# A minibinder on the helical face of sigma-70

The surface in this study belongs to the RNA polymerase subunit sigma-70 from Bacteroidota. It is built mostly from helices, with short stretches of loop, and mixes nonpolar side chains with polar and charged ones. Its partner is a helical minibinder of 82 residues. All structures and outcomes here are computed predictions, and none comes from an experiment.

Target sequence, possibly a single domain: MLLRCIKTVQYYWHCKNDVAQEYTEHELIEGCKRQQPKVQEYLYKRYYSDFMKVCMRYAPTVHDAEQWLNDGFYKVFTKVGMFDGKGSFEGWMKRVLVNTCLDQLRLSKKQSALQFKEVEENTVSVLSVHIQNDALQSLCFKEIISALQQLPETYRTVFNLHVFDGLGHKEIAAQLNIKEGTSHWYLNKAREMMKEKISQQTLKNK

Starting binder: MDDLQRFFVVLRSIFGDEEYEEVLRRRIELLLERFSDEEVRRSLREARDTFRRIARGEISLPGADPEVSNRLVEILEEVLSE

Co-folded model of the target and the binder:
């Protein structure tokens, strides 16, 4: 029966909506500046799913994505004073998350560059469990993440920065400490690799 | 819905305007084969109806292309046999 099958979901829904807190952007910013636990908890819960999707695009594994997400939220909570009010607070937080991912990728590249080029972890099984009853999410998220995780780190990173996060090649070059022409080259190759990976997934699922 | 639009944009970026429709059609067919459950078909019909409204100008979304929305409607109608 529908009523009983959502008893746990309704408990979660009631707890989440019991406070009925709708913070304005200004209240979110001020609460974060004051390190108010209720505001921090609200932000973590409200943006977890969206920011986890960002981290999963950059990270080689779900485990790394979870760690980078928590590092990113920590930076949001400690650096909110640097938000100058230009653009949305959500946009600023997402930028903090992307920069956190880039910092982790720089550290990872330095530590085990050869291993990351070669190692491919199976995060598809975790995603399959989470999205088995959501055809649109399966179509959109699982396919892209699976293909991105099969790309070498630099190709995946340039693809993310350009296609998803809207950076131009000059900005990407500065972020990755590469030449602008090299950024163009990585993007073109990443597109070729993504085309191959997505086409292979189509053929394998026949 | 945002995830679906992003997926279409990514497919167009990778495959180009001519190839992405075939890739999308094949992916939807695979979804319908893997998930024979009415929930999948209902979700796809809801997406089709949303793209119809965008194409007709009933919903104003930044960056939405009415021509692309019409093509997505046609693909979804064909795959759903509607």
């Amino acid at each position: 029966m529908l009523l009983r099958c959502i008893k746990t979901v309704q408990y979660y829904w009631h707890c989440k909506n019991d406070v009925a807190q709708e913070y304005t952007e200004h209240e979110l910013i001020e609460g974060c500046k004051r390190q108010q636990p209720k505001v921090q908890e609200y932000l973590y819960k409200r943006y977890y799913s969206d920011f986890m999707k960002v981290c999963m695009r950059y990270a080689p594994t779900v485990h790394d994505a979870e760690q980078w997400l928590n590092d990113g939220f920590y930076k949001v909570f400690t650096k909110v004073g640097m938000f100058d009010g230009k653009g949305s607070f959500e946009g600023w937080m997402k930028r903090v998350l992307v920069n956190t991912c880039l910092d982790q990728l720089r550290l990872s590249k330095k530590q085990s560059a050869l291993q990351f080029k070669e190692v491919e972890e199976n995060t598809v099984s975790v995603l399959s469990v989470h999205i088995q009853n959501d055809a649109l999410q399966s179509l959109c998220f699982k396919e892209i993440i699976s293909a991105l995780q099969q790309l070498p780190e630099t190709y995946r990173t340039v693809f993310n920065l350009h296609v998803f996060d809207g950076l131009g090649h000059k900005e990407i070059a500065a972020q990755l400490n590469i030449k602008e022409g090299t950024s163009h080259w990585y993007l073109n190759k990443a597109r070729e690799m993504m085309k191959e990976k997505i086409s292979q997934q189509t053929l394998k699922n026949k | 819905m945002d995830d679906l639009q992003r997926f279409f944009v990514v497919l167009r970026s990778i495959f180009g305007d001519e190839e992405y429709e075939e890739v999308l059609r094949r992916r939807i067919e695979l979804l319908l084969e893997r998930f024979s459950d009415e929930e999948v078909r209902r979700s796809l019909r809801e997406a089709r109806d949303t793209f119809r409204r965008i194409a007709r100008g009933e919903i104003s979304l930044p960056g939405a292309d009415p021509e692309v929305s019409n093509r997505l409607v046609e693909i979804l109608e064909e795959v759903l046999s509607e």

The starting design has no reliably predicted position on the target. Each trial makes an edit to the current lead, the best design so far, and is compared with it.

## Trial 1: Glu19Met

When Glu19Met is introduced into the starting design, predicted binding declines. The edit replaces a carboxylate in the binder's second helix with an uncharged, flexible side chain. Neither version docks convincingly, so no contact can be blamed, and Glu19 stays.

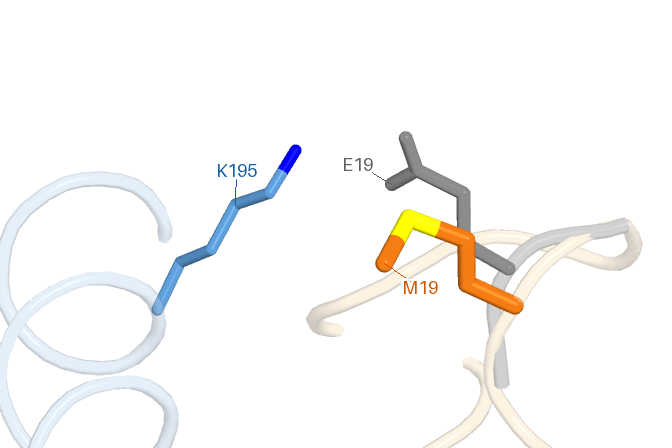
Glu19Met and target Lys195, with the old side chain gray, the new one orange and target residues blue. The close-ups each come from a single predicted structure, whose polar contacts are dashed; the text follows the consensus of the predictions, so the two can differ.

## Trial 2: Leu31Val

Given Leu31Val, the model expects roughly unaltered binding. Valine keeps this second-helix position nonpolar but is shorter and branches closer to the backbone. The binder's placement remains uncertain, and the edit is not kept.

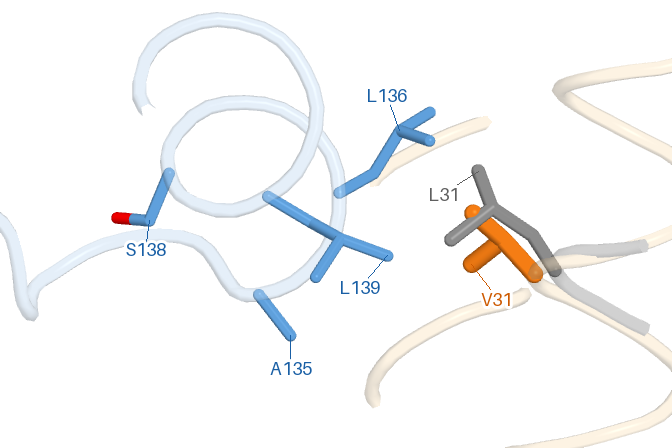
Leu31Val with target Ala135, Leu136, Ser138 and Leu139.

## Trial 3: Phe7Asp

Following Phe7Asp, the binder is predicted to bind less tightly. An aromatic ring in the first helix gives way to a small, charged group that is costly to bury. Lost nonpolar packing is a plausible cause, though neither design has a dependable pose to confirm it. Phe7 stays.

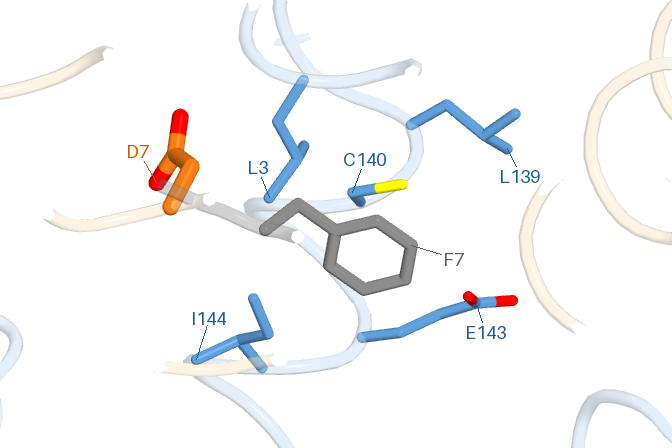
Phe7Asp with target Leu3, Leu139, Cys140, Glu143 and Ile144.

## Trial 4: Ser13His

When Ser13His enters the current lead, modelled binding holds about steady. A first-helix hydroxyl becomes a larger polar ring, but the binder still finds no definite site. Serine is retained.

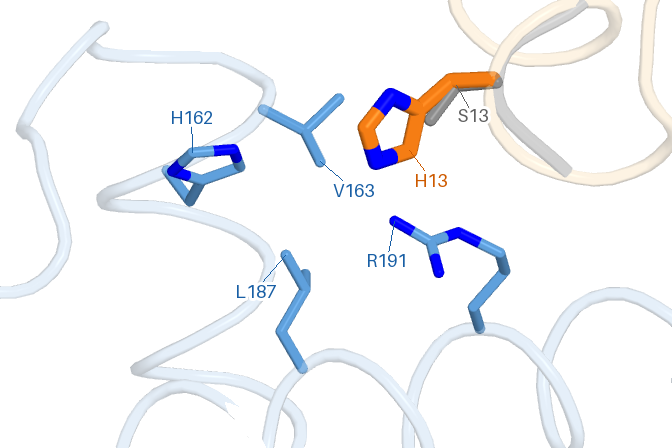
Ser13His with target His162, Val163, Leu187 and Arg191.

## Trial 5: Leu44Phe

Given Leu44Phe, expected binding is much the same. The extra aromatic bulk in the third helix leaves the docking unresolved, and the edit is set aside.

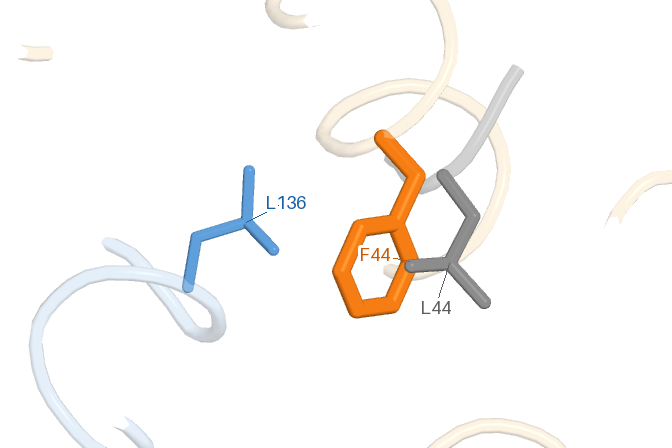
Leu44Phe with target Leu136.

## Trial 6: Arg34Leu

Following Arg34Leu, the predicted hold on the target weakens. The second helix loses a positive charge and a long side chain. With no trustworthy pose before or after, the cause is unclear, and Arg34 remains.

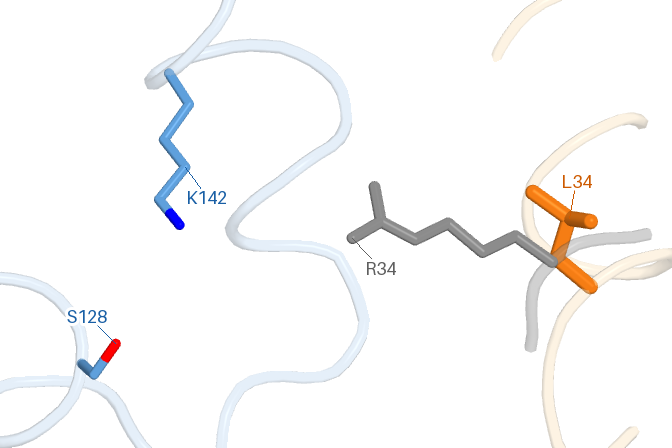
Arg34Leu with target Ser128 and Lys142.

## Trial 7: Leu24Met

When Leu24Met is introduced, predicted binding improves greatly. The binder now takes up a defined position, with its first helix lying along the target and its second helix supplying salt bridges.

Met24, in the second helix, makes no lasting contact with the target itself, so its effect is presumably indirect. Methionine is unbranched and more flexible than leucine, and may let the binder's helices settle into an arrangement that suits the surface. This variant becomes the current lead.

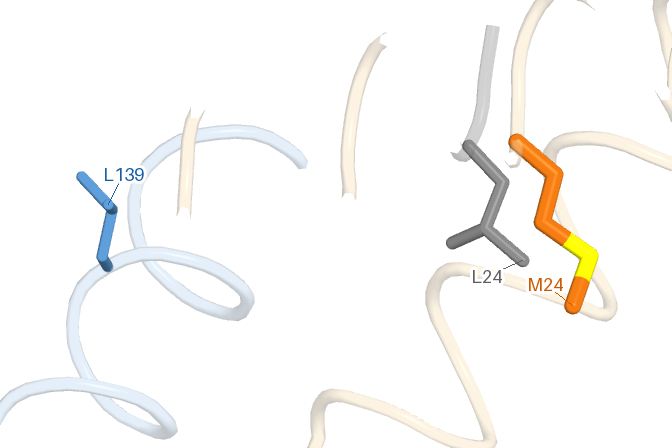
Leu24Met with target Leu139.

## Trial 8: Glu19Phe

Given Glu19Phe, the model expects greatly diminished binding. In the current lead, Glu19 forms a salt bridge with target Lys195. Phenylalanine cannot supply that pairing, and the binder loses its defined pose. Methionine also fared worse here, which suggests that the position needs its negative charge. Glu19 is kept.

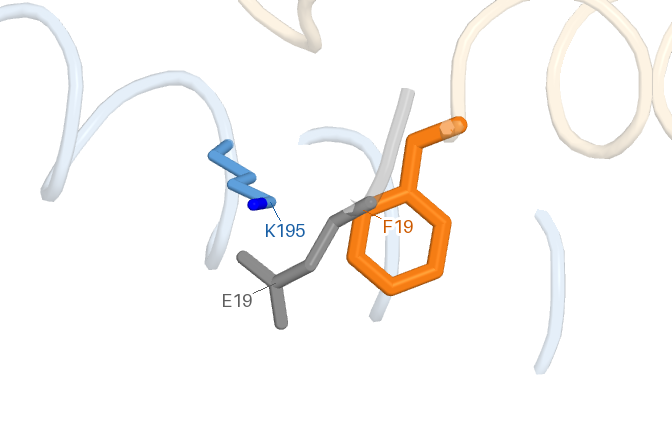
Glu19Phe with target Lys195.

## Trial 9: Asp3Thr

Following Asp3Thr, the binder is predicted to bind far less tightly. Asp3, at the start of the first helix, rests against target Lys53 and Phe141. It forms a salt bridge with Lys53, a hydrogen bond to target Asn133 and a backbone hydrogen bond with target Gln137.

Threonine touches Gln137 and Phe141 and hydrogen-bonds to Lys53, but the salt bridge and the original hydrogen bonds disappear. Packing also shifts along the helix: binder Phe7 gains target Cys140, while binder Ile14 loses target Arg191 and Ile198. The aspartate's polar network seems to hold the helix in place, and Asp3 stays.

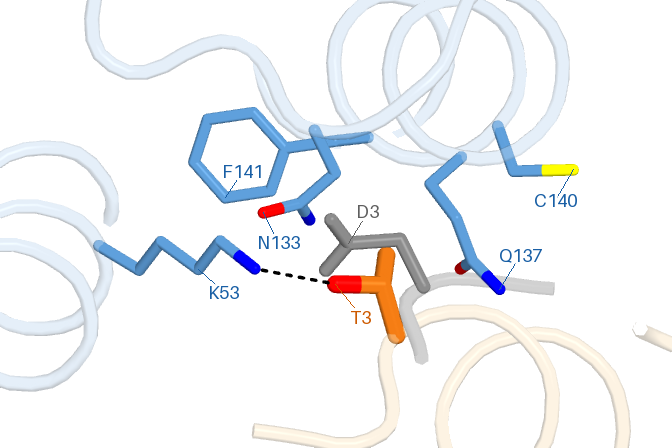
Asp3Thr with target Lys53, Asn133, Gln137, Cys140 and Phe141.

## Trial 10: Ile14Val

When Ile14Val is introduced into the current lead, computed binding improves. Ile14, late in the first helix, lies against target Phe159, Arg191, Met194, Lys195 and Ile198. Valine, smaller by a methylene, keeps Phe159, Met194 and Lys195 and releases the others.

Binder Leu11 now reaches target Ile198, binder Leu4 meets target Leu136, and binder Asp2 gains a hydrogen bond to target Gln137. The smaller side chain probably lets the whole helix seat better. The edit is carried forward alongside Leu24Met.

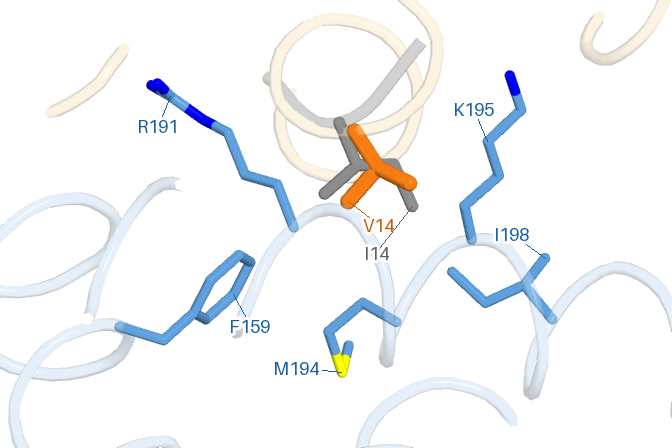
Ile14Val with target Phe159, Arg191, Met194, Lys195 and Ile198.

## Trial 11: Asp3Glu

Given Asp3Glu, expected binding is sharply diminished. Glutamate preserves the salt bridge to target Lys53 and the packing against target Gln137 and Phe141, but loses the hydrogen bond to target Asn133 and the backbone bond with Gln137. Binder Leu4 and Arg6 also leave target Cys140 and Phe164, respectively, and new packing elsewhere does not compensate.

Charge alone is evidently insufficient. Threonine and glutamate forfeit the same hydrogen bonds, which suggests that the site needs a carboxylate at aspartate's short reach. Asp3 is retained.

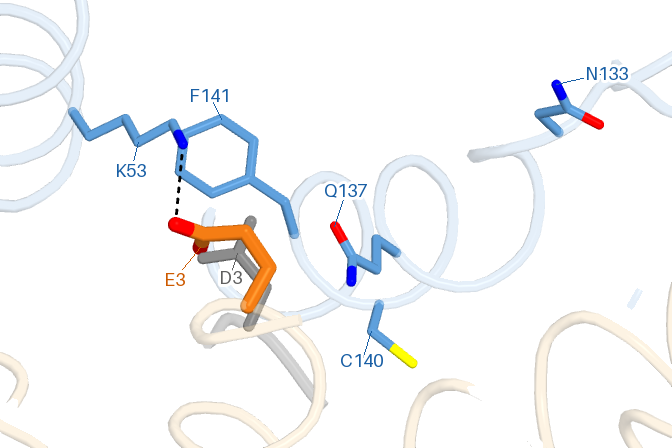
Asp3Glu with target Lys53, Asn133, Gln137, Cys140 and Phe141.

## Trial 12: Tyr20Leu

Following Tyr20Leu, predicted binding is much weaker. Neither side chain at this second-helix position has a persistent contact with the target. Yet distant contacts vanish: binder Asp3 loses its hydrogen bond to target Asn133, binder Asp2 its packing on target Gln137, and binder Pro62 its packing on target Asp165. The tyrosine may brace the fold that presents these residues, and it stays.

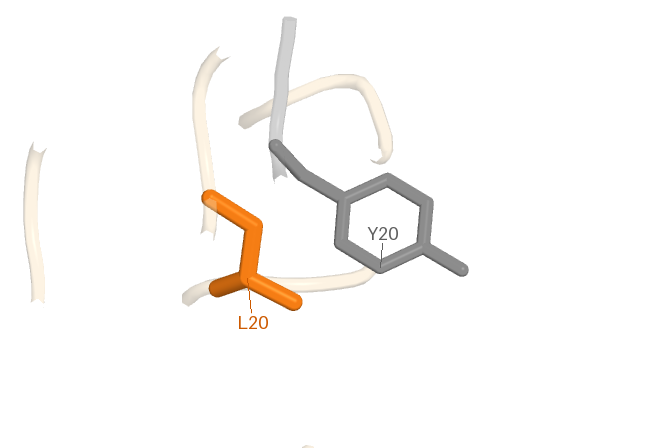
Tyr20Leu, with no target residue close enough to be drawn.

## Trial 13: Arg27Gln

When Arg27Gln enters the current lead, modelled binding declines steeply. Arg27 extends from the second helix to form a salt bridge with target Glu143. Glutamine is polar but shorter and neutral, and with it the binder no longer docks reliably. The charge pair appears to be an anchor, and Arg27 is kept.

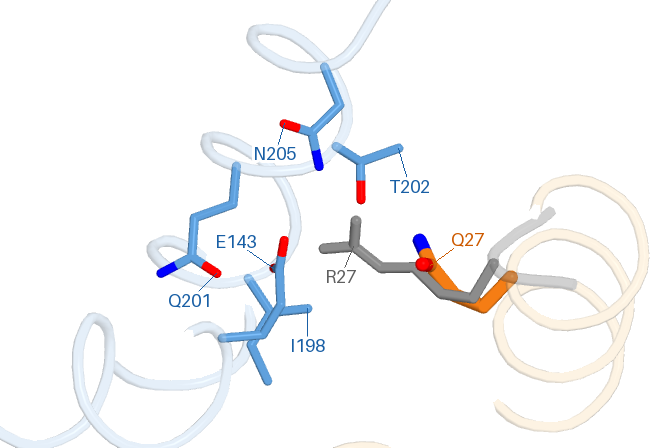
Arg27Gln, with the variant laid onto the earlier design's pose, near target Glu143, Ile198, Gln201, Thr202 and Asn205.

## Trial 14: Asp2Ser

Given Asp2Ser, the model expects essentially unaltered binding. Asp2, in the loop before the first helix, lies against target Gln137 and hydrogen-bonds to it, whereas serine only grazes it. That bond seems dispensable, perhaps because an exposed chain end can bond to water instead. The current lead is unchanged.

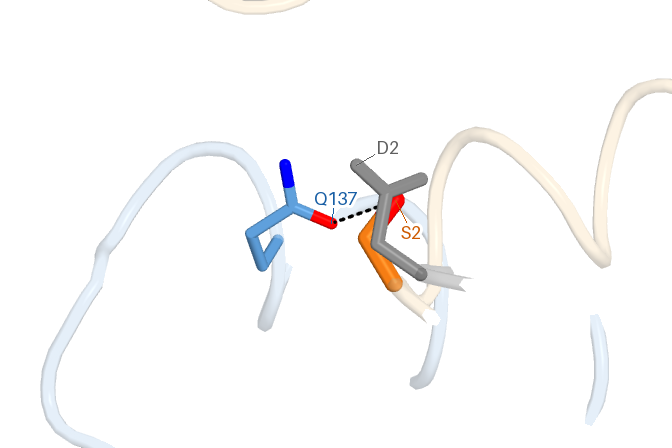
Asp2Ser with target Gln137.

## Trial 15: Gly63Ser

Following Gly63Ser, the binder is predicted to bind about as tightly as the current lead. This loop glycine just brushes target Val163, and serine is similarly marginal against target His162 and Gly166. Binder Asp3 gains packing on target Lys53, without evident benefit. The edit is not adopted.

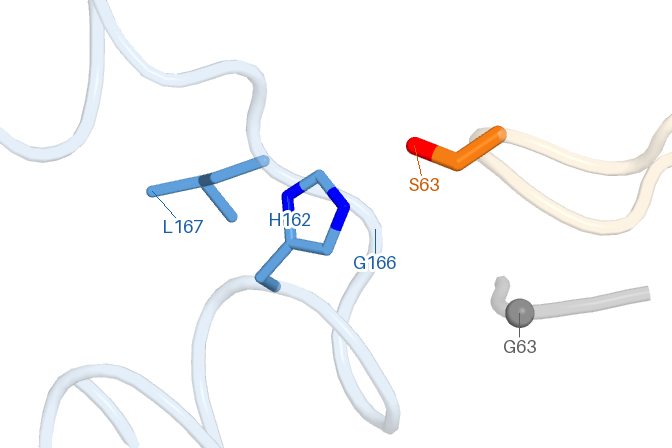
Gly63Ser, with the old binder laid onto the new pose, near target His162, Gly166 and Leu167.

## Trial 16: Ser13Tyr

When Ser13Tyr is introduced, predicted binding stays about level. Ser13 touches target Val163 and hydrogen-bonds to target Arg191, partly through the backbone. Tyrosine gives up those bonds and spreads across target Phe159, His162, Val163, Leu187 and Arg191, while binder Asp3 again gains packing on target Lys53. The wider contact may simply offset the lost bonds. Ser13 remains.

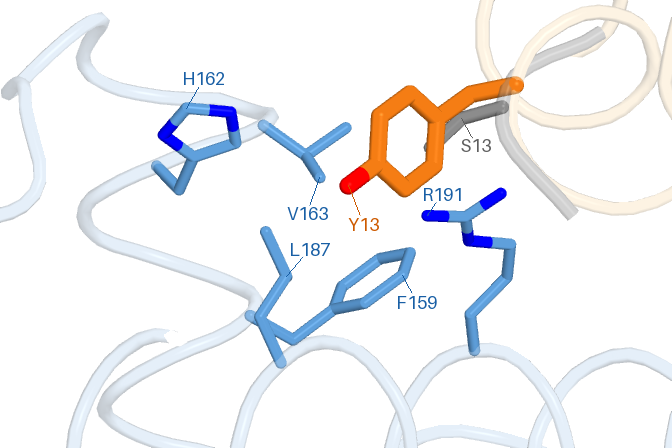
Ser13Tyr with target Phe159, His162, Val163, Leu187 and Arg191.

## The resulting design

The best design overall is Ile14Val/Leu24Met. Its interface is modelled with confidence, and it is predicted to bind far better than the starting design.

Final binder: MDDLQRFFVVLRSVFGDEEYEEVMRRRIELLLERFSDEEVRRSLREARDTFRRIARGEISLPGADPEVSNRLVEILEEVLSE

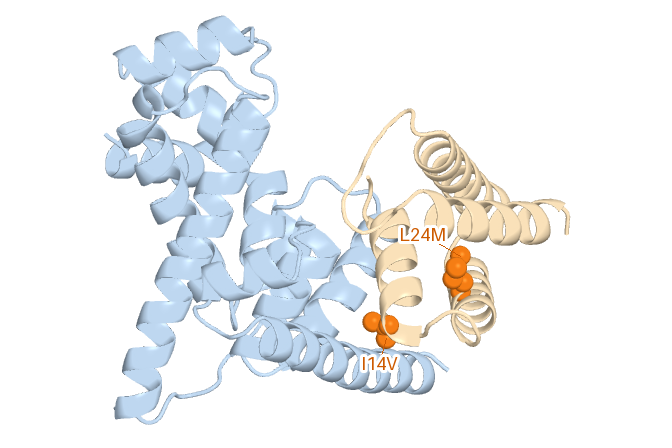
The whole final complex, with the target pale blue, the binder pale orange and the side chains that differ from the start as orange spheres.

## What this target wants from a binder

The predictions favor a helix that lays nonpolar side chains along the target's helices. Binder Leu4 covers target Leu136 and Cys140, Phe7 meets target Glu143 and Ile144, and Val10 meets target Phe164. Binder Leu11 and Phe15 share target Ile198. At binder position 14, against target Phe159, Met194 and Lys195, valine is preferred to isoleucine. Binder Arg34 and Phe35 extend the packing to target Leu139.

Around this strip, the predictions favor well-placed charges: binder Asp3 for target Lys53, Asn133 and Gln137, binder Glu19 for target Lys195, and binder Arg27 for target Glu143. They also favor binder Met24 and Tyr20, which probably act through the fold. Binder positions 2, 13 and 63 tolerate the substitutions tried, without gain.

The changes to avoid, according to the predictions, are neutralizing a salt-bridging residue, lengthening Asp3, putting an acid in place of Phe7, and replacing Tyr20 or Arg34 with leucine.